Nanobody design against a RelE/ParE family toxin

The target was a type II toxin-antitoxin system RelE/ParE family toxin from Mammaliicoccus sciuri.

Target sequence: MRVYIEIVNKDLEKIRKSNSSTRNSVFGHISYLEGAGTEVRRPKADKVEKDIWELRPKKYRILYTYINNEAYLLVVFKKSGNKIPTKELELARKRLETLK

Starting nanobody, numbered sequentially rather than by an antibody scheme: QVQLQESGGGLEQPGGSLRLSCATSGVPLIIFEMGWYRQAPGKQRELVATFILRTLKFYADFVEGRFTISRDNAKNTVYLQMNGLRPEDTAVYYCHANGVDRSNGDPAEYWGQGTQVTVSS

Here is the predicted structure of the unmutated complex.
């Protein structure tokens, strides 16, 4: 499955400078989504709401969507608890609307 | 098994150019990072340039615009065009790949054997 990362390029550039375990977990989850497509599930991914899914790497969360059998990364943020912050969900919904 | 094969190293004069190539072969690995490190005698191995997720390019500060990383997606090959070579670029240059196993997503890391680049003083 093709995974579009362009929306979150700057966040991924910052994550590249993280320690190797964290950065490899983040990039590994993204590339596994590319390889496994809609078959990605717990513990690597979970559904958040209609049309929004999350990847679950170390220390980060990545909100993404499936459109026409392709994946689009919408938001990258540091995990700060068990809940996704409201501002990150709102940003993901806005970015999703720009793709429709 | 994944194998990384470097080529293109050699001896060059200051201001000269070399092009390094690295090809991958072997079992299914989803590569998320592929690029070049170098190691001079008595120094730690250091990043030169790398691709992440096939599109994001990163260069070490010492590259100063002299080197260009490129790739051929059809061949799973990464290139390093080295221009404006300096004596301090003398090192063994290693191809490096990070990826995940296609079947389970487990991490995997691979290094080439290295190719010597020597720039005369």
């Amino acid at each position: 499955m093709r995974v579009y990362i362009e929306i979150v390029n700057k966040d991924l550039e910052k994550i590249r400078k993280s320690n190797s375990s964290t950065r490899n977990s983040v990039f590994g989850h993204i590339s596994y989504l590319e390889g496994a497509g809609t078959e990605v599930r717990r513990p690597k991914a979970d559904k958040v709401e209609k049309d929004i899914w999350e990847l679950r790497p170390k220390k980060y969360r990545i909100l993404y969507t499936y459109i026409n059998n392709e994946a689009y990364l919408l938001v990258v943020f540091k995990k700060s608890g068990n809940k996704i912050p409201t501002k990150e969900l709102e940003l993901a919904r806005k970015r999703l609307e720009t793709l429709k | 098994q994944v194998q990384l094969q470097e080529s293109g190293g050699g001896l060059e004069q200051p201001g000269g150019s070399l092009r390094l190539s690295c090809a991958t072969s072997g079992v299914p690995l989803i590569i998320f990072e592929m690029g070049w490190y170098r190691q001079a005698p008595g120094k730690q191995r250091e990043l030169v340039a790398t691709f992440i997720l096939r599109t994001l390019k990163f260069y070490a500060d010492f590259v100063e615009g002299r080197f260009t990383i490129s790739r051929d997606n059809a061949k799973n090959t990464v290139y390093l065009q080295m221009n404006g070579l300096r004596p301090e670029d003398t090192a063994v240059y290693y191809c490096h790949a990070n990826g995940v196993d296609r079947s389970n997503g487990d991490p995997a890391e691979y290094w080439g054997q290295g190719t010597q680049v020597t720039v005369s003083s």

All structures and binding outcomes here were predicted by computer, and none was measured.

Round 1. Pro28Gly vs. the starting design: predicted advantage to the variant. Neither residue made steady contact with the target from this CDR1 position, so the contacts did not explain the gain. Replacing rigid proline with flexible glycine may have let the loop settle more comfortably. The variant became the working design.

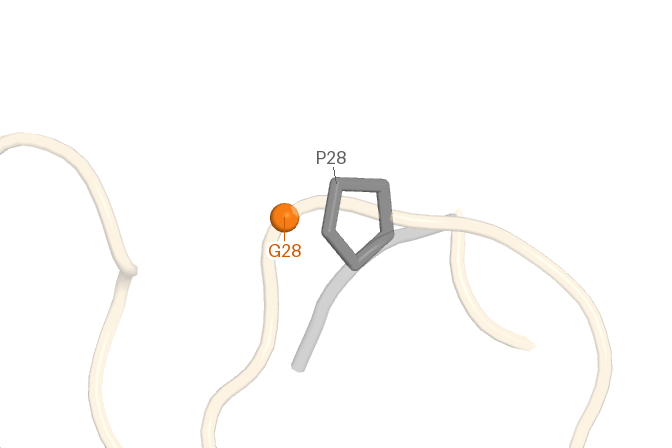
Pro28Gly, with no target residue near enough to draw; close-ups show the old side chain in gray, the new one in orange and target residues in blue. In every panel, a dashed line is a polar contact in that particular model; a bond that most other predictions lack is treated as absent in the text.

Round 2. Predicted binding with Thr55Val and Asp101Ser improved. In CDR2, Thr55 had only grazed Ile5 in a target loop, whereas valine, with a methyl in place of the hydroxyl, packed against it. In CDR3, position 101 brushed target Tyr32 both before and after. The nonpolar contact was a plausible source of the gain, but neither mutation was tested alone. Both were carried forward.

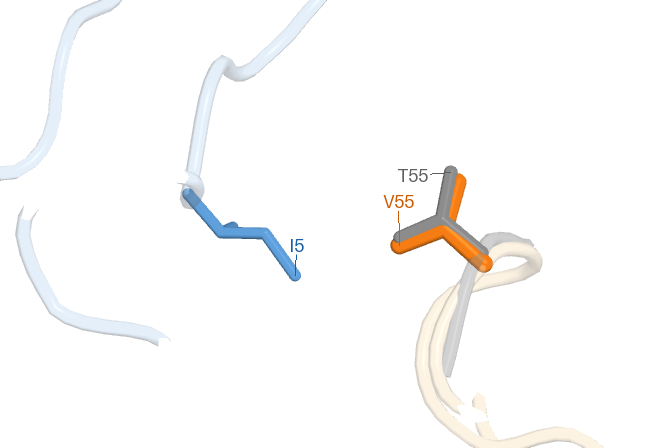
Thr55Val beside target Ile5.

Round 3. Due to Leu56Ala and Gly105Arg, the predicted interaction was severely undermined. The variant could not be placed reliably on the target. Leu56 in CDR2 had rested against target Ile5, and Gly105 in CDR3 had lightly touched target Tyr32 and Lys44. Alanine may have been too short for the first site, or arginine's positive charge unwelcome near the lysine. Both mutations were dropped.

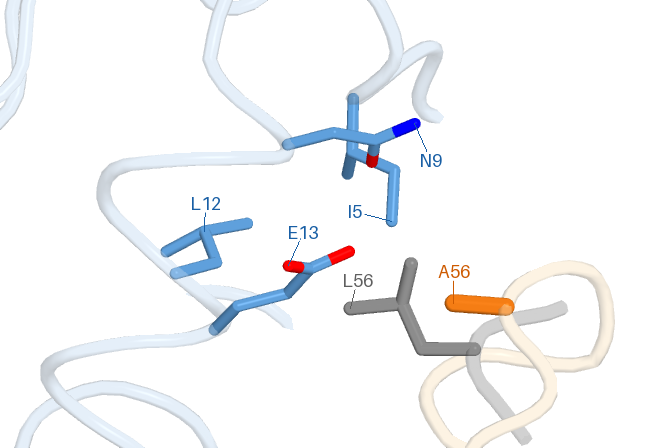
Leu56Ala with target Ile5, Asn9, Leu12 and Glu13.

Round 4. Flagging Ile31Leu with Arg54Pro: predicted to be far looser than the working design. Again no trustworthy pose emerged. Ile31 in CDR1 had made only glancing contact with target Ser31, while Arg54 in CDR2 had formed a salt bridge with target Glu34. Proline restricts the backbone and could have distorted CDR2, though its effect could not be separated from that of Leu31. Neither was kept.

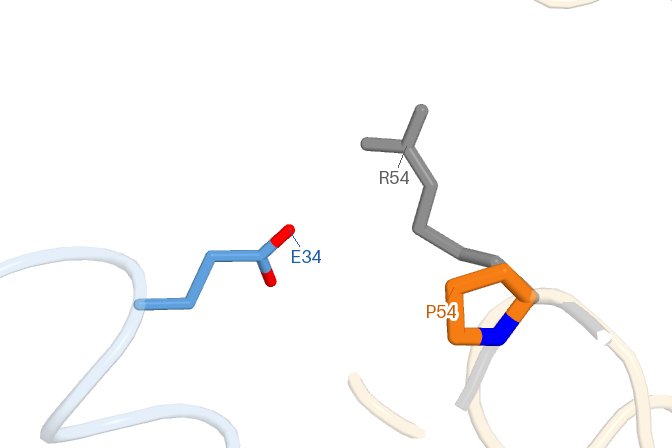
Arg54Pro near target Glu34.

Round 5. Leu53Met vs. the working design: predicted advantage to the working design. Both side chains reached from CDR2 into a hydrophobic patch formed by target Ile5, Phe27 and Ile30. Elsewhere, binder Phe58 lost target Glu13 and binder Val100 gained target Ser31. Since position 53 kept its partners, the cause was unclear; compact, branched leucine may have fitted better than flexible methionine. Leu53 stayed.

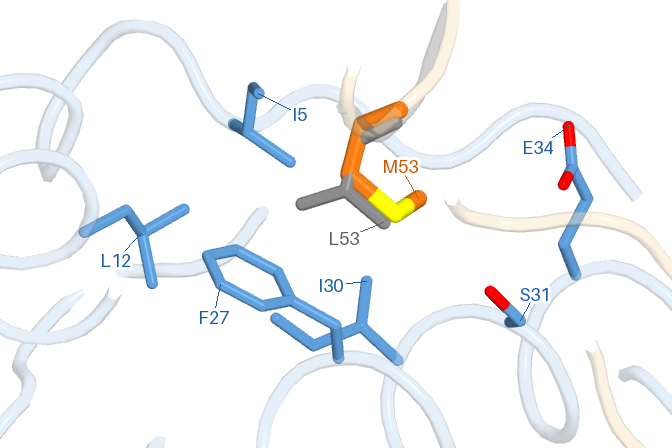
Leu53Met among target Ile5, Phe27, Ile30 and their neighbours.

Round 6. Predicted binding with Gly105Tyr improved. Where glycine had scarcely reached target Tyr32 and Lys44, tyrosine lay against the target's helical Tyr32, Gly35 and Ala36. Binder Ile30 and Val100 gave up their contacts with target Tyr32, and Val100 picked up target Ser31. The small glycine and alanine side chains leave a helix surface open, which probably suited a flat ring. Tyr105 joined the working design.

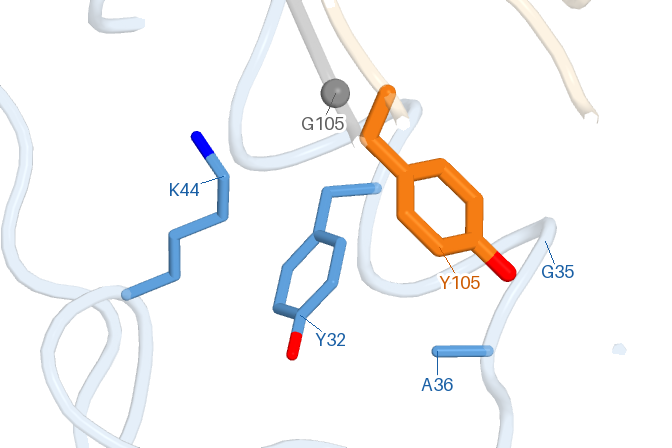
Gly105Tyr with target Tyr32, Gly35, Ala36 and Lys44.

Round 7. Due to Ile30Asn, the modelled interaction was badly undermined. The binder's Ile30, in CDR1, had packed against target Ser31 and Glu34. Asparagine traded this for a backbone hydrogen bond to Ser31, and binder Tyr105 lost target Gly35. Although those target residues are polar, their carbon atoms apparently offered a surface better covered by a hydrophobic side chain. The mutation was discarded.

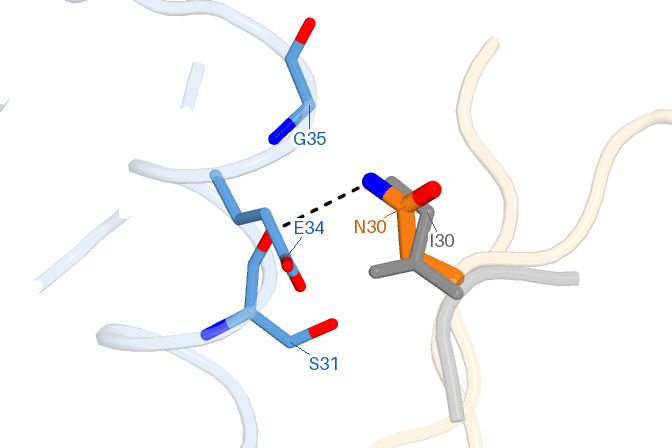
Ile30Asn beside target Ser31, Glu34 and Gly35.

Round 8. Flagging Phe58Val with Tyr105Met: expected to bind far more loosely than the working design. Phe58 in CDR2 had spanned target Glu13 and Arg16, but the smaller valine reached only Arg16. Met105 kept target Tyr32 while leaving Gly35 and Ala36 for Gly28, His29 and Lys44. Binder Ile30 regained target Tyr32, but the salt bridge from binder Glu33 to target Arg23 disappeared, as did the hydrogen bond from binder Asn98 to target Asn24 and the contact of binder Val100 with target Ser31. Losing either ring could have contributed, and both mutations were rejected.

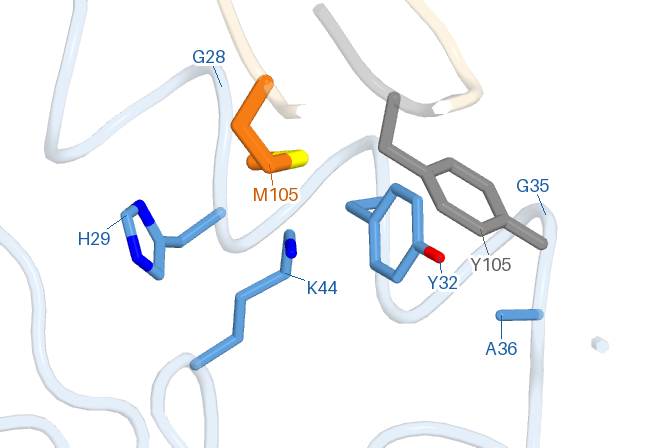
Tyr105Met with target Gly28, His29, Tyr32, Gly35, Ala36 and Lys44.

Round 9. Leu53Met with Leu56Val vs. the working design: the prediction favored the working design. Met53 held target Ile5 and Ile30 but lost Phe27. Val56 made no steady contact where leucine had reached target Ile5 and Asn9, presumably because it was shorter. Binder Glu33 also lost target Arg23, and binder Phe58 lost target Glu13. Leu53Met had already fared worse alone, so valine's share was uncertain. Both leucines stayed.

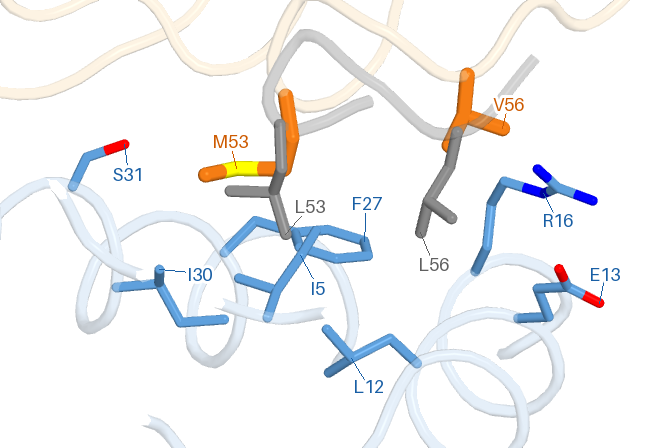
Leu53Met and Leu56Val with target residues including Ile5, Leu12, Phe27 and Ile30.

Round 10. Predicted binding with Phe32Tyr and Glu33Leu, both in CDR1, worsened sharply. Phe32 had lain along a target helix at Asn24, Phe27, Gly28 and Ser31. Tyrosine added a hydrogen bond to Asn24 but lost Gly28 and Ser31. Leu33 exchanged the salt bridge with target Arg23 for packing against target Arg16 and Phe27. Binder Leu47, Asn98 and Pro107 gained contacts with target Arg16, Arg23 and Asn24, respectively, while binder Ile30 and Val100 came away from target Ser31, and Val100 from Gly28 too. The binder seemed to have shifted, whether from the added hydroxyl, the lost charge or both. Neither mutation was retained.

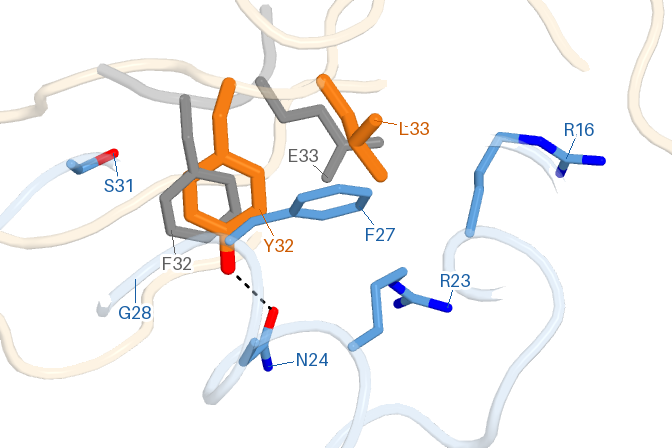
Phe32Tyr and Glu33Leu with target Arg16, Arg23, Asn24, Phe27, Gly28 and Ser31.

Round 11. Due to Pro107Leu, the predicted interaction was reinforced. Proline at this CDR3 position had no steady partner, whereas leucine reached target Asn24. Binder Asn98 lost its hydrogen bond to that same residue, so the added packing, perhaps helped by a freer backbone, appeared to be worth more than the polar contact. Leu107 entered the working design.

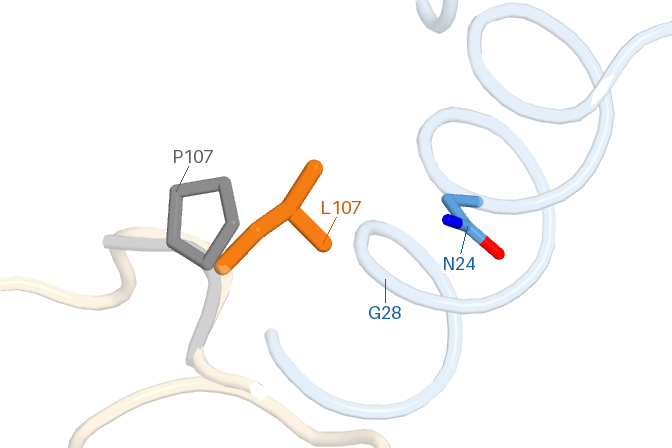
Pro107Leu near target Asn24 and Gly28.

Round 12. Flagging Tyr105Leu: predicted to be looser than the working design. Leucine kept target Tyr32 but, much like methionine earlier, sat by His29 and Lys44 instead of Gly35 and Ala36. Binder Ile30 also lost target Glu34. Hydrophobicity alone did not seem enough to reproduce tyrosine's placement, and Tyr105 was kept.

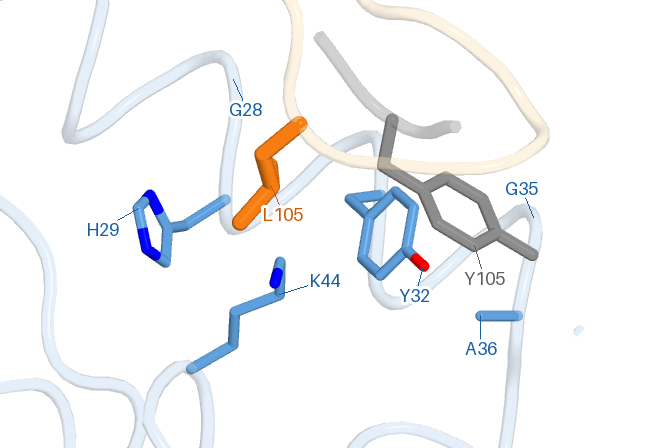
Tyr105Leu with target His29, Tyr32, Gly35, Ala36, Lys44 and nearby Gly28.

Round 13. Ile30Thr vs. the working design: computed advantage to the working design. Threonine still touched target Ser31 but no longer Glu34. Binder Tyr105 left target Gly35 and Ala36 and hydrogen-bonded to the backbone of target Ser25. Binder Val100 moved from target Gly28 to Tyr32, and binder Leu56 gained target Leu12. The setback was milder than with asparagine, perhaps because threonine preserved isoleucine's branching and part of its nonpolar surface. Ile30 remained.

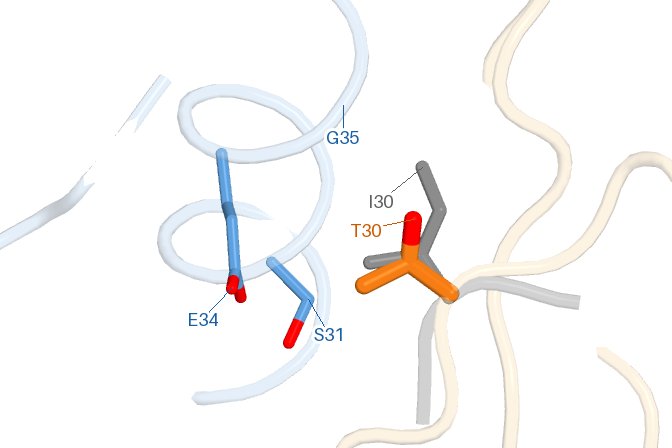
Ile30Thr beside target Ser31, Glu34 and Gly35.

Round 14. Predicted binding with Leu56Ile held. Isoleucine kept target Ile5 and Asn9 and added Leu12 and Glu13. Meanwhile, binder Leu53 lost target Phe27, binder Glu33 switched its salt bridge from target Arg23 to Arg16, and binder Asn98 recovered its hydrogen bond to target Asn24. These changes apparently balanced, suggesting that the site accepted either of these equally sized hydrophobic residues. The working design kept leucine.

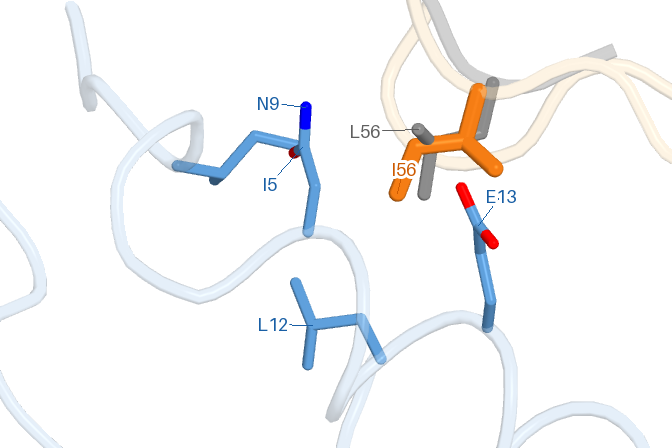
Leu56Ile with target Ile5, Asn9, Leu12 and Glu13.

Round 15. Due to Tyr105Phe, the modelled interaction was undermined. Phenylalanine settled against target Gly28, His29, Tyr32 and Lys44, leaving Gly35 and Ala36 as leucine and methionine had. Binder Ile30 lost target Glu34, and binder Val100 shifted from target Gly28 to Tyr32. The only chemical difference was the hydroxyl, which may have helped position the ring, although no hydrogen bond from it to the target was evident in the working design. Tyrosine stayed.

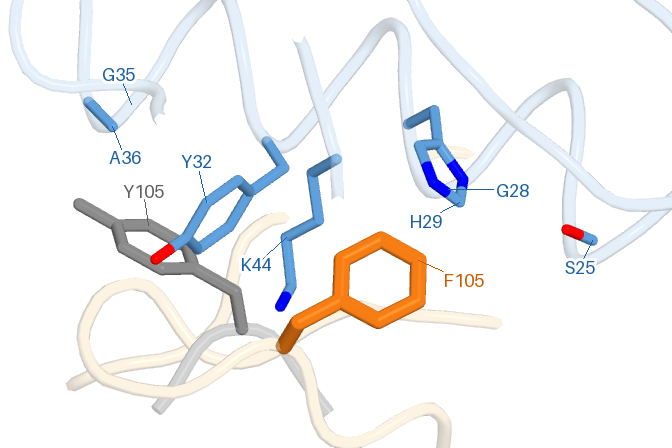
Tyr105Phe with target residues including Gly28, His29, Tyr32, Gly35, Ala36 and Lys44.

Round 16. Flagging Leu107Gly: predicted to be much looser than the working design. Glycine only skimmed target Asn24. Binder Tyr105 gained target Lys44, but binder Ile30 lost target Glu34, and binder Phe32 and Val100 both lost target Ser31. This suggested that the benefit of Leu107 came from its side chain, which may have steadied neighbouring contacts, rather than simply from removing proline. Leucine was retained.

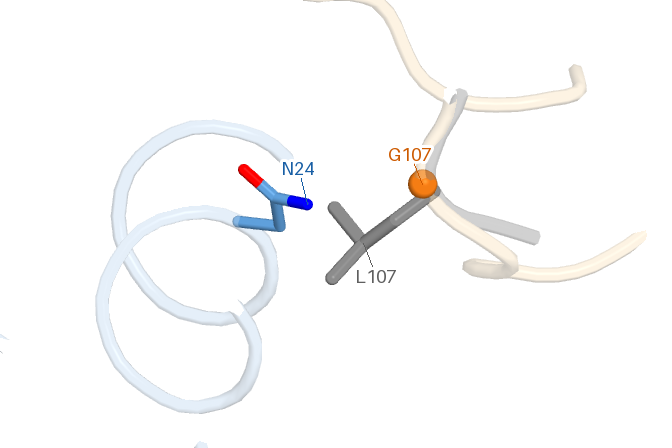
Leu107Gly near target Asn24, with the old binder laid onto the new pose.

Round 17. Arg54Asn vs. the working design: a predicted tie. Asparagine lost the salt bridge to target Glu34 and found no steady partner. The bridge therefore seemed to contribute little, as is common for charge pairs exposed to water. Its loss alone was thus unlikely to explain round 4, leaving the proline backbone or Ile31Leu as candidates. Arg54 stayed in the working design.

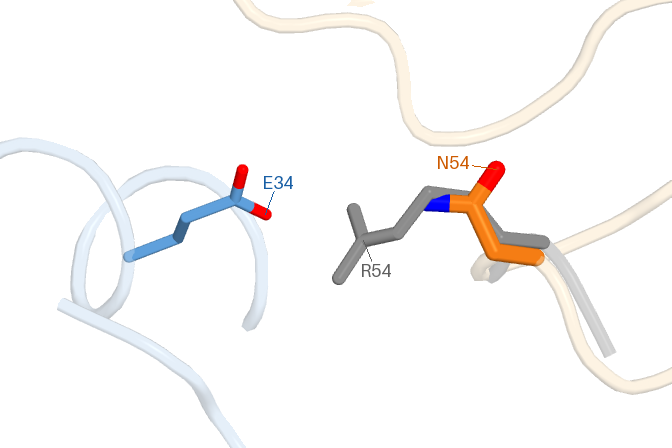
Arg54Asn near target Glu34.

Round 18. Predicted binding with Phe32Leu worsened greatly. The variant had no dependable placement, so its contacts could not be read. Phenylalanine had covered target Asn24, Phe27, Gly28 and Ser31, and a broad ring probably suited the flat spot beside that glycine in a way leucine could not. The mutation was rejected.

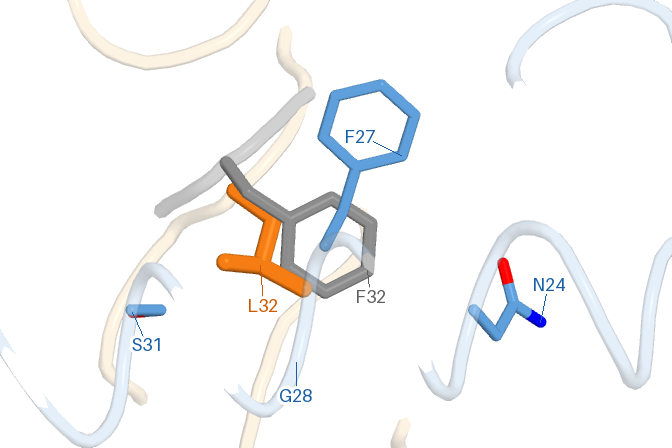
Phe32Leu with target Asn24, Phe27, Gly28 and Ser31.

The best design overall was the one reached in round 11, carrying Pro28Gly, Thr55Val, Asp101Ser, Gly105Tyr and Pro107Leu. It was predicted to bind far better than the starting nanobody, with a confidently modelled interface.

Final sequence: QVQLQESGGGLEQPGGSLRLSCATSGVGLIIFEMGWYRQAPGKQRELVATFILRVLKFYADFVEGRFTISRDNAKNTVYLQMNGLRPEDTAVYYCHANGVSRSNYDLAEYWGQGTQVTVSS

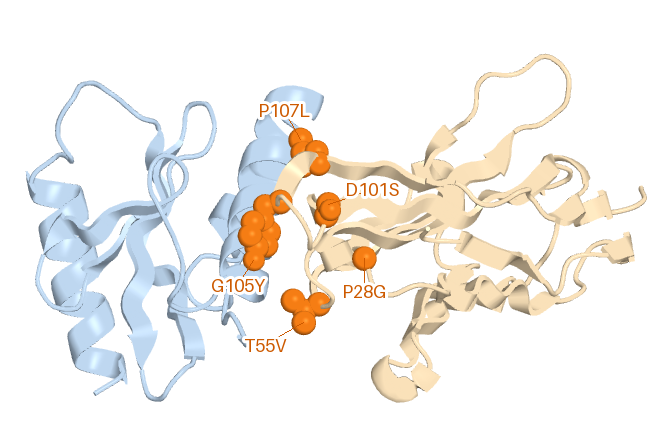
The final complex, with the target in pale blue, the binder in pale orange and side chains that differ from the start as orange spheres.

Overall, the predictions favored close, largely hydrophobic coverage of the target helix running through Asn24 to Ala36. On the binder, this meant phenylalanine at 32 over target Phe27 and Gly28, isoleucine at 30 against target Ser31 and Glu34, tyrosine at 105 across target Tyr32, Gly35 and Ala36, and leucine at 107 against target Asn24. Around target Ile5, they favored leucine at binder position 53 and accepted leucine or isoleucine at 56. Binder Val55, Phe58 and Glu33 belonged to the favored design but were changed only in pairs, so their individual worth remained uncertain, while Ile52 and Val100 contacted the target but were never varied. Glycine was preferred to proline at binder position 28, and the salt bridge from Arg54 appeared dispensable.

The predictions disfavored smaller polar residues at binder position 30, leucine at 32, methionine at 53, leucine or phenylalanine at 105, and glycine at 107. Shorter side chains at 56 or 58, proline at 54 and arginine or methionine at 105 appeared only in losing pairs and warranted caution. New hydrogen bonds did not rescue variants that lost their packing along the target helix.